# Designing an antibody Fv against an IS982 family transposase

An aspartate sits between a glycine and a phenylalanine in a loop of the target, an IS982 family transposase from Bacilli. This loop and the helices beside it offer an antibody a mixture of charged and hydrophobic surface.

Target sequence: MRSSKYTEHYTDTFITFKKIMRTVSNIYHNCVPDKIKNRRNTDQLKQRDTVIIACVIWGIINGYTIQRATYRAVCSILFPNGDFPSRSRFTRLSSNLAYTIKIIRYFFIKKLTKGELVGIIDSFPSPL

Starting Fv: VH: EVQLLESGGGLVQPGGSLRLSCAASGFIFDDFSMSWVRQAPGKGLEWVSAIVLNGKYTYYADSVKGRFTISRDNSKNTLYLQMNSLRAEDTAVYYCARDFPYMPEGLSLWGRGTLVTVSS VL: QSVLTQPPSVSAAPGQKVTISCSGSSSDIRNRSLSWYQQLPGTAPKLLIYDNDMRPSGIPDRFSGSKSGTSATLGITGLQTGDEADYYCGTSDYKTYRTVFGGGTKLTVL

Backbone model:
């Protein structure tokens, strides 16, 4: 019988990240203008965008900047198997999503202040 | 159009080798981990192998480890499976499949499959 | 490698509701993303449900998923003759990408 504190901690962090992804996906669907959502209108682009945006929001919540420290933390903590874009590609993807991230961040913070994201809030300070 | 197209299947003797290819089109291949999944005639699905988006890490089912090698060429949008020391129980349709971006959430796109028959 | 347990077959009339179960060990199901696949006769599998209950674009809402503990369920309402297929559940290890499938359930629409 094996129960590793390392394994359990890694799993908890990933579960929290998945909750952020679900929240981002819901906001993306409900609150982002159709014009932006329908640019290429494929599942694969929406799903990629959701992961990138969730990584940006995860970094903000954990107090990282978007720069080198944020990318390194995302790669080492969330994607230790190396299944993630290069830093230059991550920067380009997040830059291309800057307006969408602004919209989603606004509504994400709104949900936080209403207490709707309890499983995410417990360890993090309020952004304002 | 978004698609995956497998090739390289056929009839081979036990102990022989085959190399399967999977051509991807209509999406940014470099953003996705890829898998091979097989299905023996009249049987269920069996995961065979996976490879991360940059090819750095590969994963194998115990039944094929040491005999099969997954690889990818991102410049050609192509996934490969080198199958050595083939056995009768390797007889199956082999599917190329695309995972979700950066995460193993489910196999979101499948090819039509290519039949591999291992028979004397 | 572990196989998730599914009933070998289920059947129902057109317009009815059916559920397909999927169960396994805690390590195969708990804290893992569970997916469902439809395989129409003579075709490749198609993703129906991912992350326990999420539908990809193009999958109608009469397909639903849920997971609780070490057990998961695919629900199909408003059955159509075109739903006659094999259905597989699957889970993937977040770190190693190892995927375990269920044995499959043949749905017959009578």
């Amino acid at each position: 019988m094996r129960s590793s504190k390392y394994t359990e901690h890694y799993t908890d962090t990933f579960i929290t990240f998945k909750k952020i992804m679900r929240t981002v996906s819901n906001i993306y669907h409900n609150c982002v203008p159709d014009k932006i959502k329908n640019r290429r209108n494929t599942d694969q682009l929406k799903q990629r965008d959701t992961v990138i945006i969730a990584c940006v929001i995860w970094g903000i919540i954990n107090g990282y900047t978007i720069q080198r420290a944020t990318y390194r933390a995302v790669c080492s903590i969330l994607f230790p198997n190396g299944d993630f874009p290069s830093r230059s590609r991550f920067t380009r993807l997040s830059s291309n999503l800057a307006y969408t991230i602004k919209i989603i961040r606004y509504f994400f913070i709104k949900k936080l202040t209403k207490g709707e994201l309890v499983g995410i809030i417990d360890s993090f300070p309020s952004p304002l | 159009e978004v698609q995956l197209l497998e090739s390289g299947g056929g009839l081979v003797q036990p102990g022989g080798s085959l190399r399967l290819s999977c051509a991807a089109s209509g999406f940014i291949f470099d953003d996705f981990s890829m898998s091979w999944v097989r299905q023996a005639p009249g049987k269920g699905l069996e995961w065979v192998s996976a490879i991360v988006l940059n090819g750095k890490y590969t994963y194998y089912a115990d039944s094929v480890k040491g005999r099969f090698t997954i690889s990818r060429d991102n410049s050609k949008n192509t996934l490969y499976l080198q199958m050595n020391s083939l056995r009768a129980e390797d007889t199956a349709v082999y599917y190329c499949a695309r995972d979700f971006p950066y995460m193993p959430e489910g196999l979101s796109l499948w090819g039509r499959g290519t039949l591999v028959t291992v028979s004397s | 490698q572990s196989v998730l347990t599914q009933p070998p077959s289920v059947s129902a009339a057109p317009g009815q509701k059916v559920t397909i179960s999927c169960s396994g060990s805690s390590s195969d199901i708990r804290n893992r993303s569970l997916s469902w696949y439809q395989q129409l006769p003579g075709t490749a599998p198609k993703l129906l449900i991912y992350d326990n209950d999420m539908r990809p674009s193009g999958i109608p809402d009469r397909f639903s998923g849920s997971k609780s503990g070490t057990s998961a369920t695919l629900g199909i309402t408003g059955l159509q003759t075109g739903d006659e297929a094999d259905y597989y559940c699957g889970t993937s290890d977040y770190k190693t990408y190892r995927t375990v499938f269920g044995g499959g359930t043949k749905l017959t629409v009578l």

All structures here are computed, and each effect comes from comparing modelled interfaces rather than from measurement. Binder residues carry the label VH or VL and are numbered sequentially along each chain.

At the start, CDR-H2 and CDR-L3 meet the target's loop around that aspartate, D83. CDR-H3 lies against the target's helices, and CDR-L2 faces its K18 and R22. This design is the first running best.

## VL D53N

Relative to the running best, VL D53N is predicted to make the Fv an equivalent binder. In CDR-L2, the aspartate forms a salt bridge with target R22, while the neutral asparagine finds no stable partner. The bridge appears dispensable, perhaps because VL D51 also pairs with R22. The change is not kept.

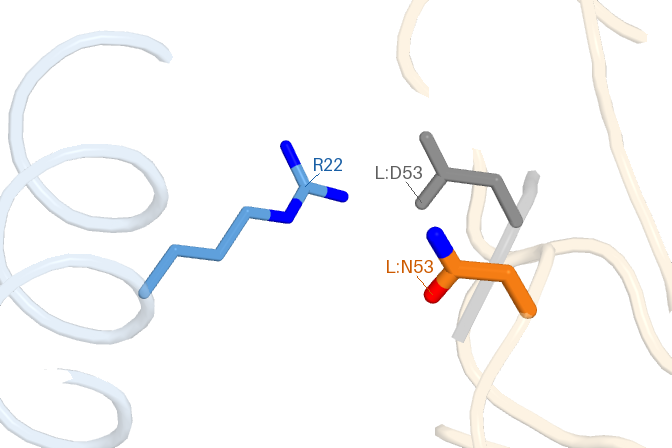
VL D53N beside target R22, with the old side chain gray, the new one orange and target residues blue. The close-ups each come from a single predicted structure, whose polar contacts are dashed; the discussion ignores those that don't recur across predictions.

## VH Y102H + VL K95S

If VH Y102H + VL K95S is made, the Fv is expected to bind worse. The CDR-H3 tyrosine nestles among target R48, V51, I52, F84 and P85. Histidine gains hydrogen bonds to target D83 but loses R48 and I52. In CDR-L3, serine trades the lysine's contact with target Y10 for a backbone hydrogen bond to N81. This variant cannot apportion the loss, and neither change is kept.

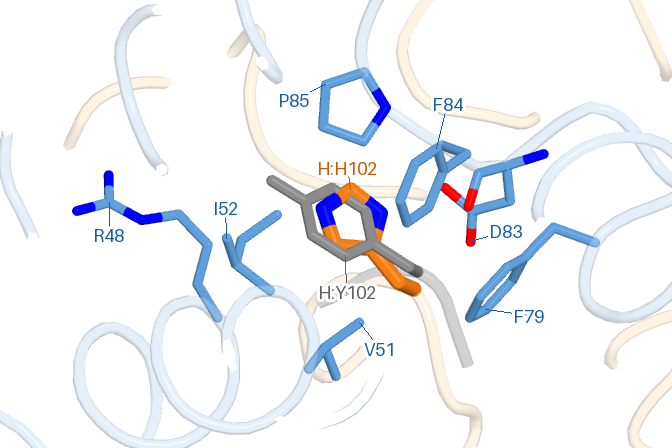
VH Y102H with target R48, V51, I52, D83, F84 and P85.

## VH Y102W

The VH Y102W variant may well bind as tightly as the running best, according to the prediction. Tryptophan retains the tyrosine's partners and also reaches target D83 and L93. The pocket seems to have room for a larger ring without rewarding it, so tyrosine stays.

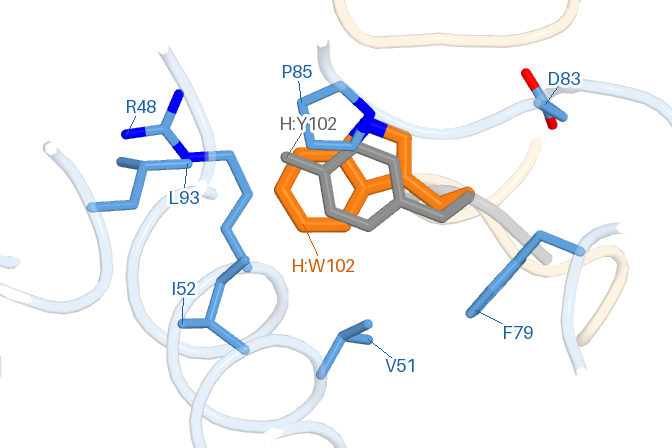
VH Y102W with target R48, V51, I52, D83, P85 and L93.

## VL K95R

Versus the running best, VL K95R is modelled as binding equally well. Lysine and arginine both rest against target Y10. Each offers a long, positively charged side chain to that ring, which probably makes them interchangeable here. Lysine stays.

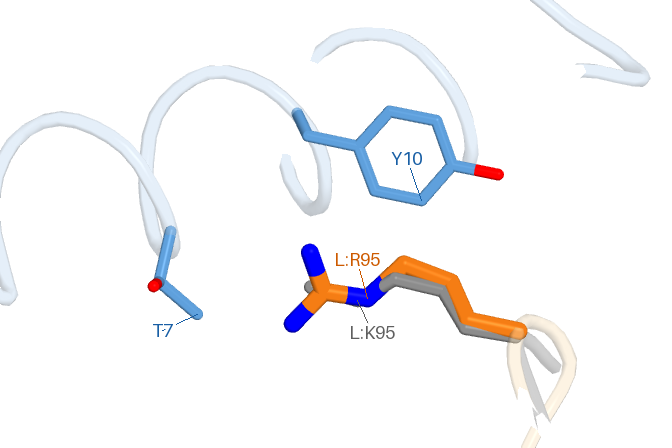
VL K95R near target T7 and Y10.

## VL Y94V + VL Y97T

The VL Y94V + VL Y97T pair spares predicted affinity. At VL 94, valine keeps target F14 but lets go of Y10. At VL 97, threonine loses the tyrosine's hydrogen bond and close contact with target D83. Neither CDR-L3 ring appears essential, but the pair is not carried forward.

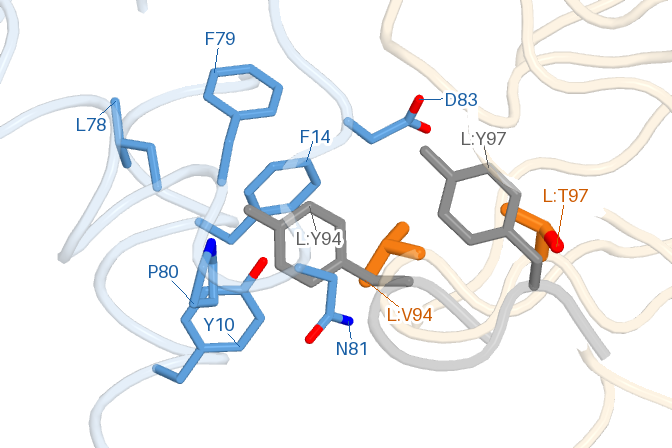
VL Y94V + VL Y97T with target Y10, F14 and D83.

## VH Y102H

Under VH Y102H alone, predicted affinity goes down. Of the tyrosine's partners, histidine holds only target P85. The smaller, more polar ring probably fills this largely hydrophobic pocket poorly, which could also account for the earlier loss alongside VL K95S. Tyrosine stays.

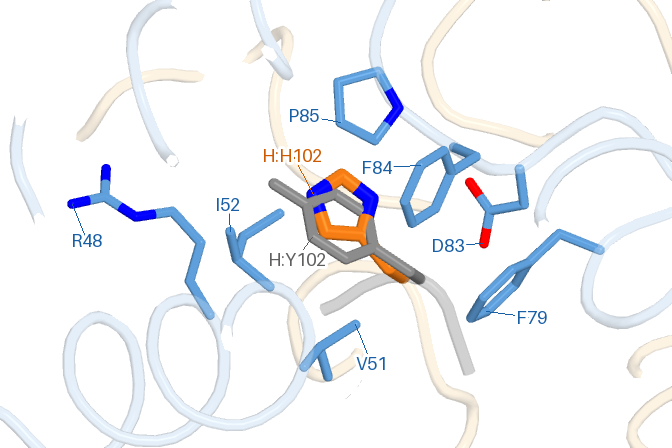
VH Y102H with target R48, V51, I52, F84 and P85.

## VH L53Q

Relative to the running best, VH L53Q makes the Fv a far poorer binder in the prediction. The CDR-H2 leucine lies against target D83 and F84, and its backbone hydrogen-bonds to D83. Glutamine still touches D83, but the F84 contact and the hydrogen bond disappear, and the Fv shifts on the target. A hydrophobic side chain against F84 may help fix the whole orientation. Leucine stays.

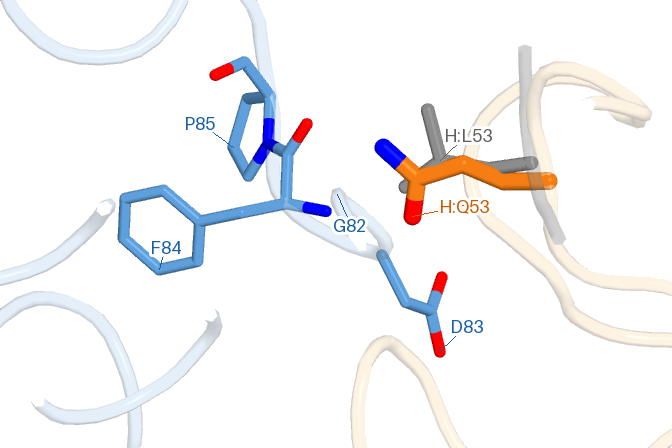
VH L53Q beside target G82, D83, F84 and P85.

## VH Y102M

If VH Y102M is made, the Fv is predicted to bind worse. Methionine touches the same target residues as tyrosine, so the contacts alone do not explain the drop. A flexible chain may be a poor substitute for a rigid, flat ring with a polar group. The change is dropped.

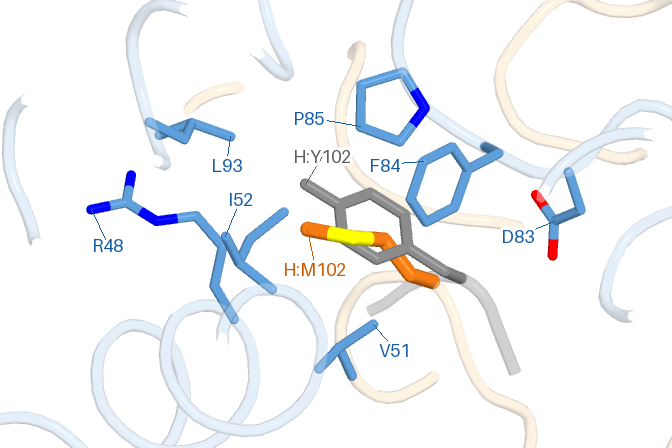
VH Y102M with target R48, V51, I52, F84 and P85.

## VH F32Y + VL Y97R

The VH F32Y + VL Y97R variant may well bind more tightly than the running best, according to the prediction. In CDR-H1, tyrosine meets target Q44 as phenylalanine does. At VL 97, arginine replaces a hydrogen bond to target D83 with a salt bridge.

Elsewhere, VH Y59 gains a hydrogen bond to target N81 and VH F100 reaches D43 and Q44, while VH D31 loses its bridge to R48. The new charge pair is a plausible source of the gain, but neither change is tested alone. Both enter the running best.

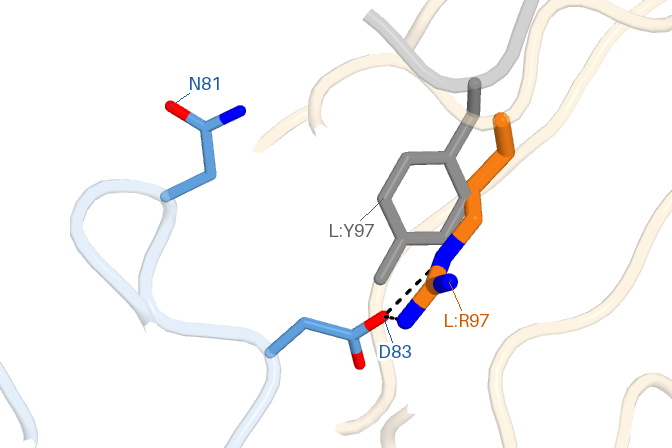
VL Y97R with target N81 and D83.

## VH Y59R

Versus the new running best, VH Y59R is expected to bind equally well. The CDR-H2 tyrosine hydrogen-bonds to target N81, whereas arginine makes no lasting contact. That bond seems to contribute little. The change is not kept.

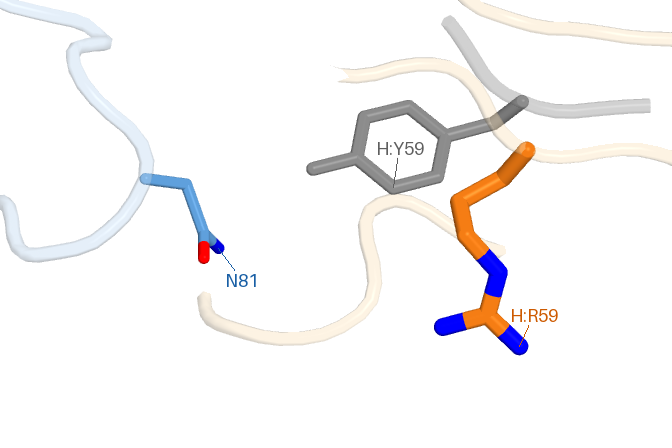
VH Y59R near target N81.

## VH E105L + VL M54L

The VH E105L + VL M54L pair leaves predicted affinity intact. The CDR-H3 glutamate forms a salt bridge with target K18 and a hydrogen bond with Q47, whereas leucine only grazes K18 and M21. In CDR-L2, leucine touches target R22, which methionine does not steadily reach in the running best. Either these contacts matter little or the changes offset each other. Neither is kept.

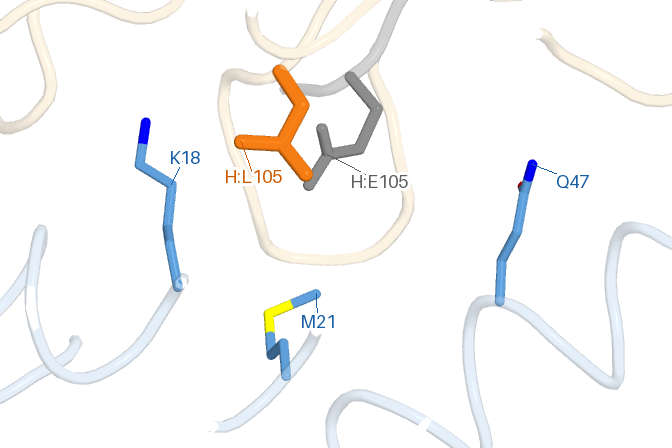
VH E105L with target K18, M21 and Q47.

## VH F100A + VL S27L

Under VH F100A + VL S27L, predicted affinity falls. The CDR-H3 phenylalanine covers target D43, Q44 and Q47, while alanine only brushes Q47. VL 27, in CDR-L1, has no stable target contact as serine or leucine. Losing the ring is the likelier cause, though this variant does not isolate it. Both changes are dropped.

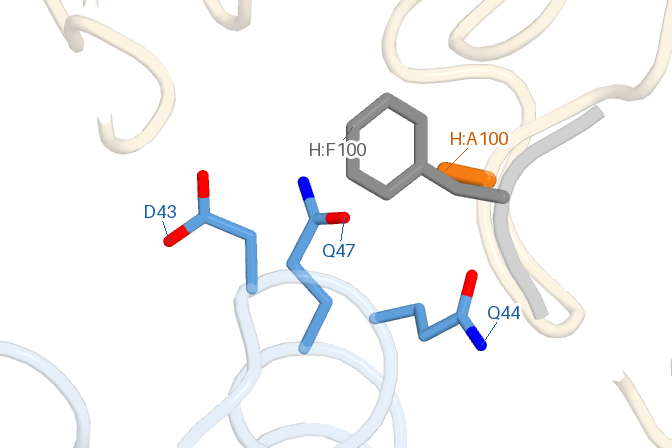
VH F100A with target D43, Q44 and Q47.

## VH P101L + VH S108T

Relative to the running best, VH P101L + VH S108T is predicted to make the Fv a poorer binder. At VH 101, leucine keeps target Q47 and R48 but loses Q44. Threonine at VH 108 gives up the serine's faint contact with that same glutamine. Proline restricts the backbone and may hold CDR-H3 in shape, but either change could be responsible. Neither is kept.

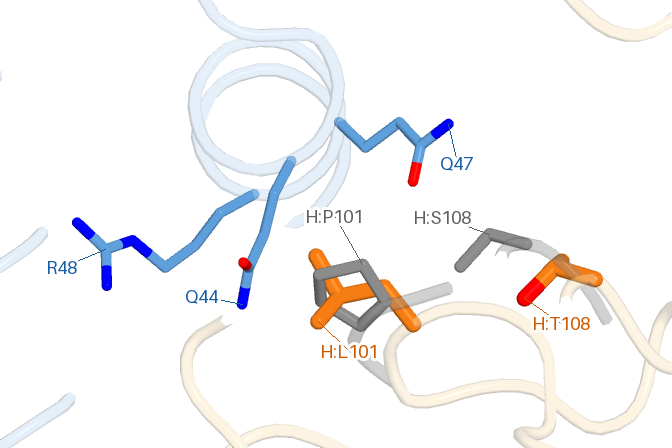
VH P101L + VH S108T with target Q44, Q47 and R48.

## VH Y102F

If VH Y102F is made, the Fv is expected to bind worse. Phenylalanine keeps target R48, V51, F84 and P85, and adds I52, which tyrosine misses in this running best. The missing hydroxyl has no identified hydrogen bond partner, so these contacts leave the loss unexplained. Across the substitutions here, the pocket seems to prefer a large aromatic ring bearing a polar group. Tyrosine stays.

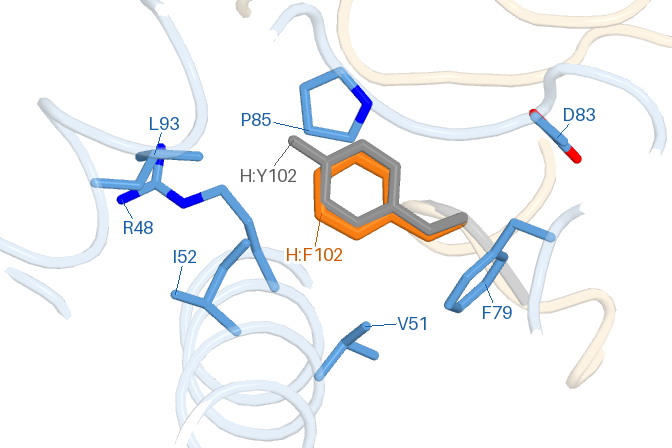
VH Y102F with target R48, V51, I52 and P85.

## VL D51Y

The VL D51Y variant may well bind far less tightly than the running best, the prediction suggests. The CDR-L2 aspartate forms salt bridges with target K18 and R22. Tyrosine retains only the backbone hydrogen bond to R22, and VH F100 and P101 also lose touch with target Q44. A compact acid probably suits this basic patch much better than a bulky neutral ring. Aspartate stays.

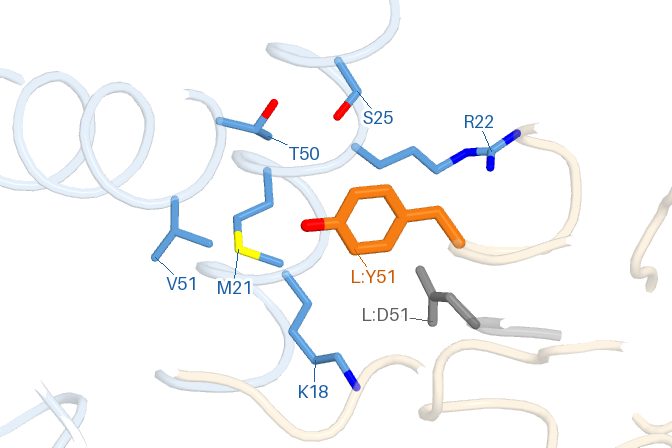
VL D51Y with target K18, M21 and R22.

## VH Y59N

Versus the running best, VH Y59N is predicted to bind better. Asparagine gives up the hydrogen bond to target N81 and makes no stable contact itself. Elsewhere, VH N54 gains a hydrogen bond to the backbone of target G82, and VL K95 and R97 settle against target Y10 and D83, respectively. Other contacts fade, including the VH L53 backbone bond to D83.

Arginine at VH 59 also loses N81, without any gain, so the benefit may come indirectly from a shorter side chain letting nearby loops adjust. The change enters the running best.

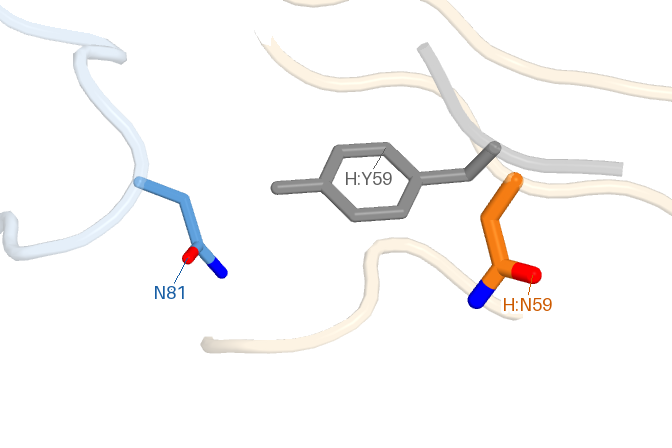
VH Y59N near target N81.

## What the target wants from a binder

The best design overall carries VH F32Y + VH Y59N + VL Y97R. It is predicted to bind far better than the start, and its interface is modelled with confidence.

Final Fv: VH: EVQLLESGGGLVQPGGSLRLSCAASGFIFDDYSMSWVRQAPGKGLEWVSAIVLNGKYTNYADSVKGRFTISRDNSKNTLYLQMNSLRAEDTAVYYCARDFPYMPEGLSLWGRGTLVTVSS VL: QSVLTQPPSVSAAPGQKVTISCSGSSSDIRNRSLSWYQQLPGTAPKLLIYDNDMRPSGIPDRFSGSKSGTSATLGITGLQTGDEADYYCGTSDYKTRRTVFGGGTKLTVL

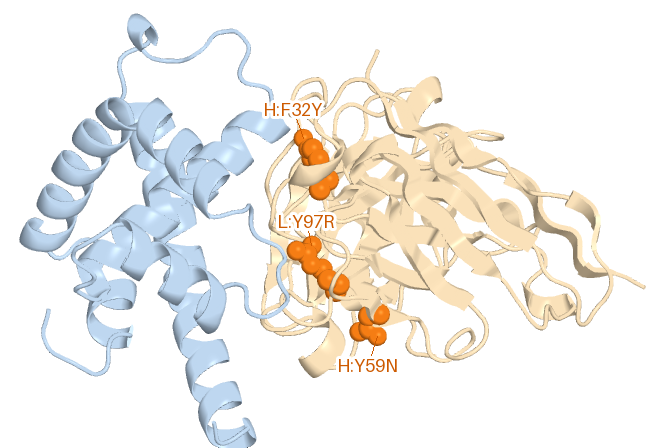
The final complex, with the target pale blue, the binder pale orange and side chains that differ from the start as orange spheres.

The predictions most clearly favor a hydrophobic leucine at VH 53 against the target's D83–F84 loop, and a small acid at VL 51 facing target K18 and R22. At VH 102, they favor tyrosine or tryptophan in the pocket around target R48, V51, I52 and P85.

Paired changes give less certain support for a ring at VH 100 and proline at VH 101 along the target's D43–R48 stretch. The same caution applies to arginine at VL 97 opposite target D83, adopted together with tyrosine at VH 32. At VH 59, the short, polar asparagine is favored even without a direct contact.

The predictions argue against glutamine at VH 53, a bulky neutral residue at VL 51, and histidine, methionine or phenylalanine at VH 102. They tolerate the changes tried at VL 53, VL 94 and VH 105, the latter two within pairs, so a visible contact is not always one the binder needs.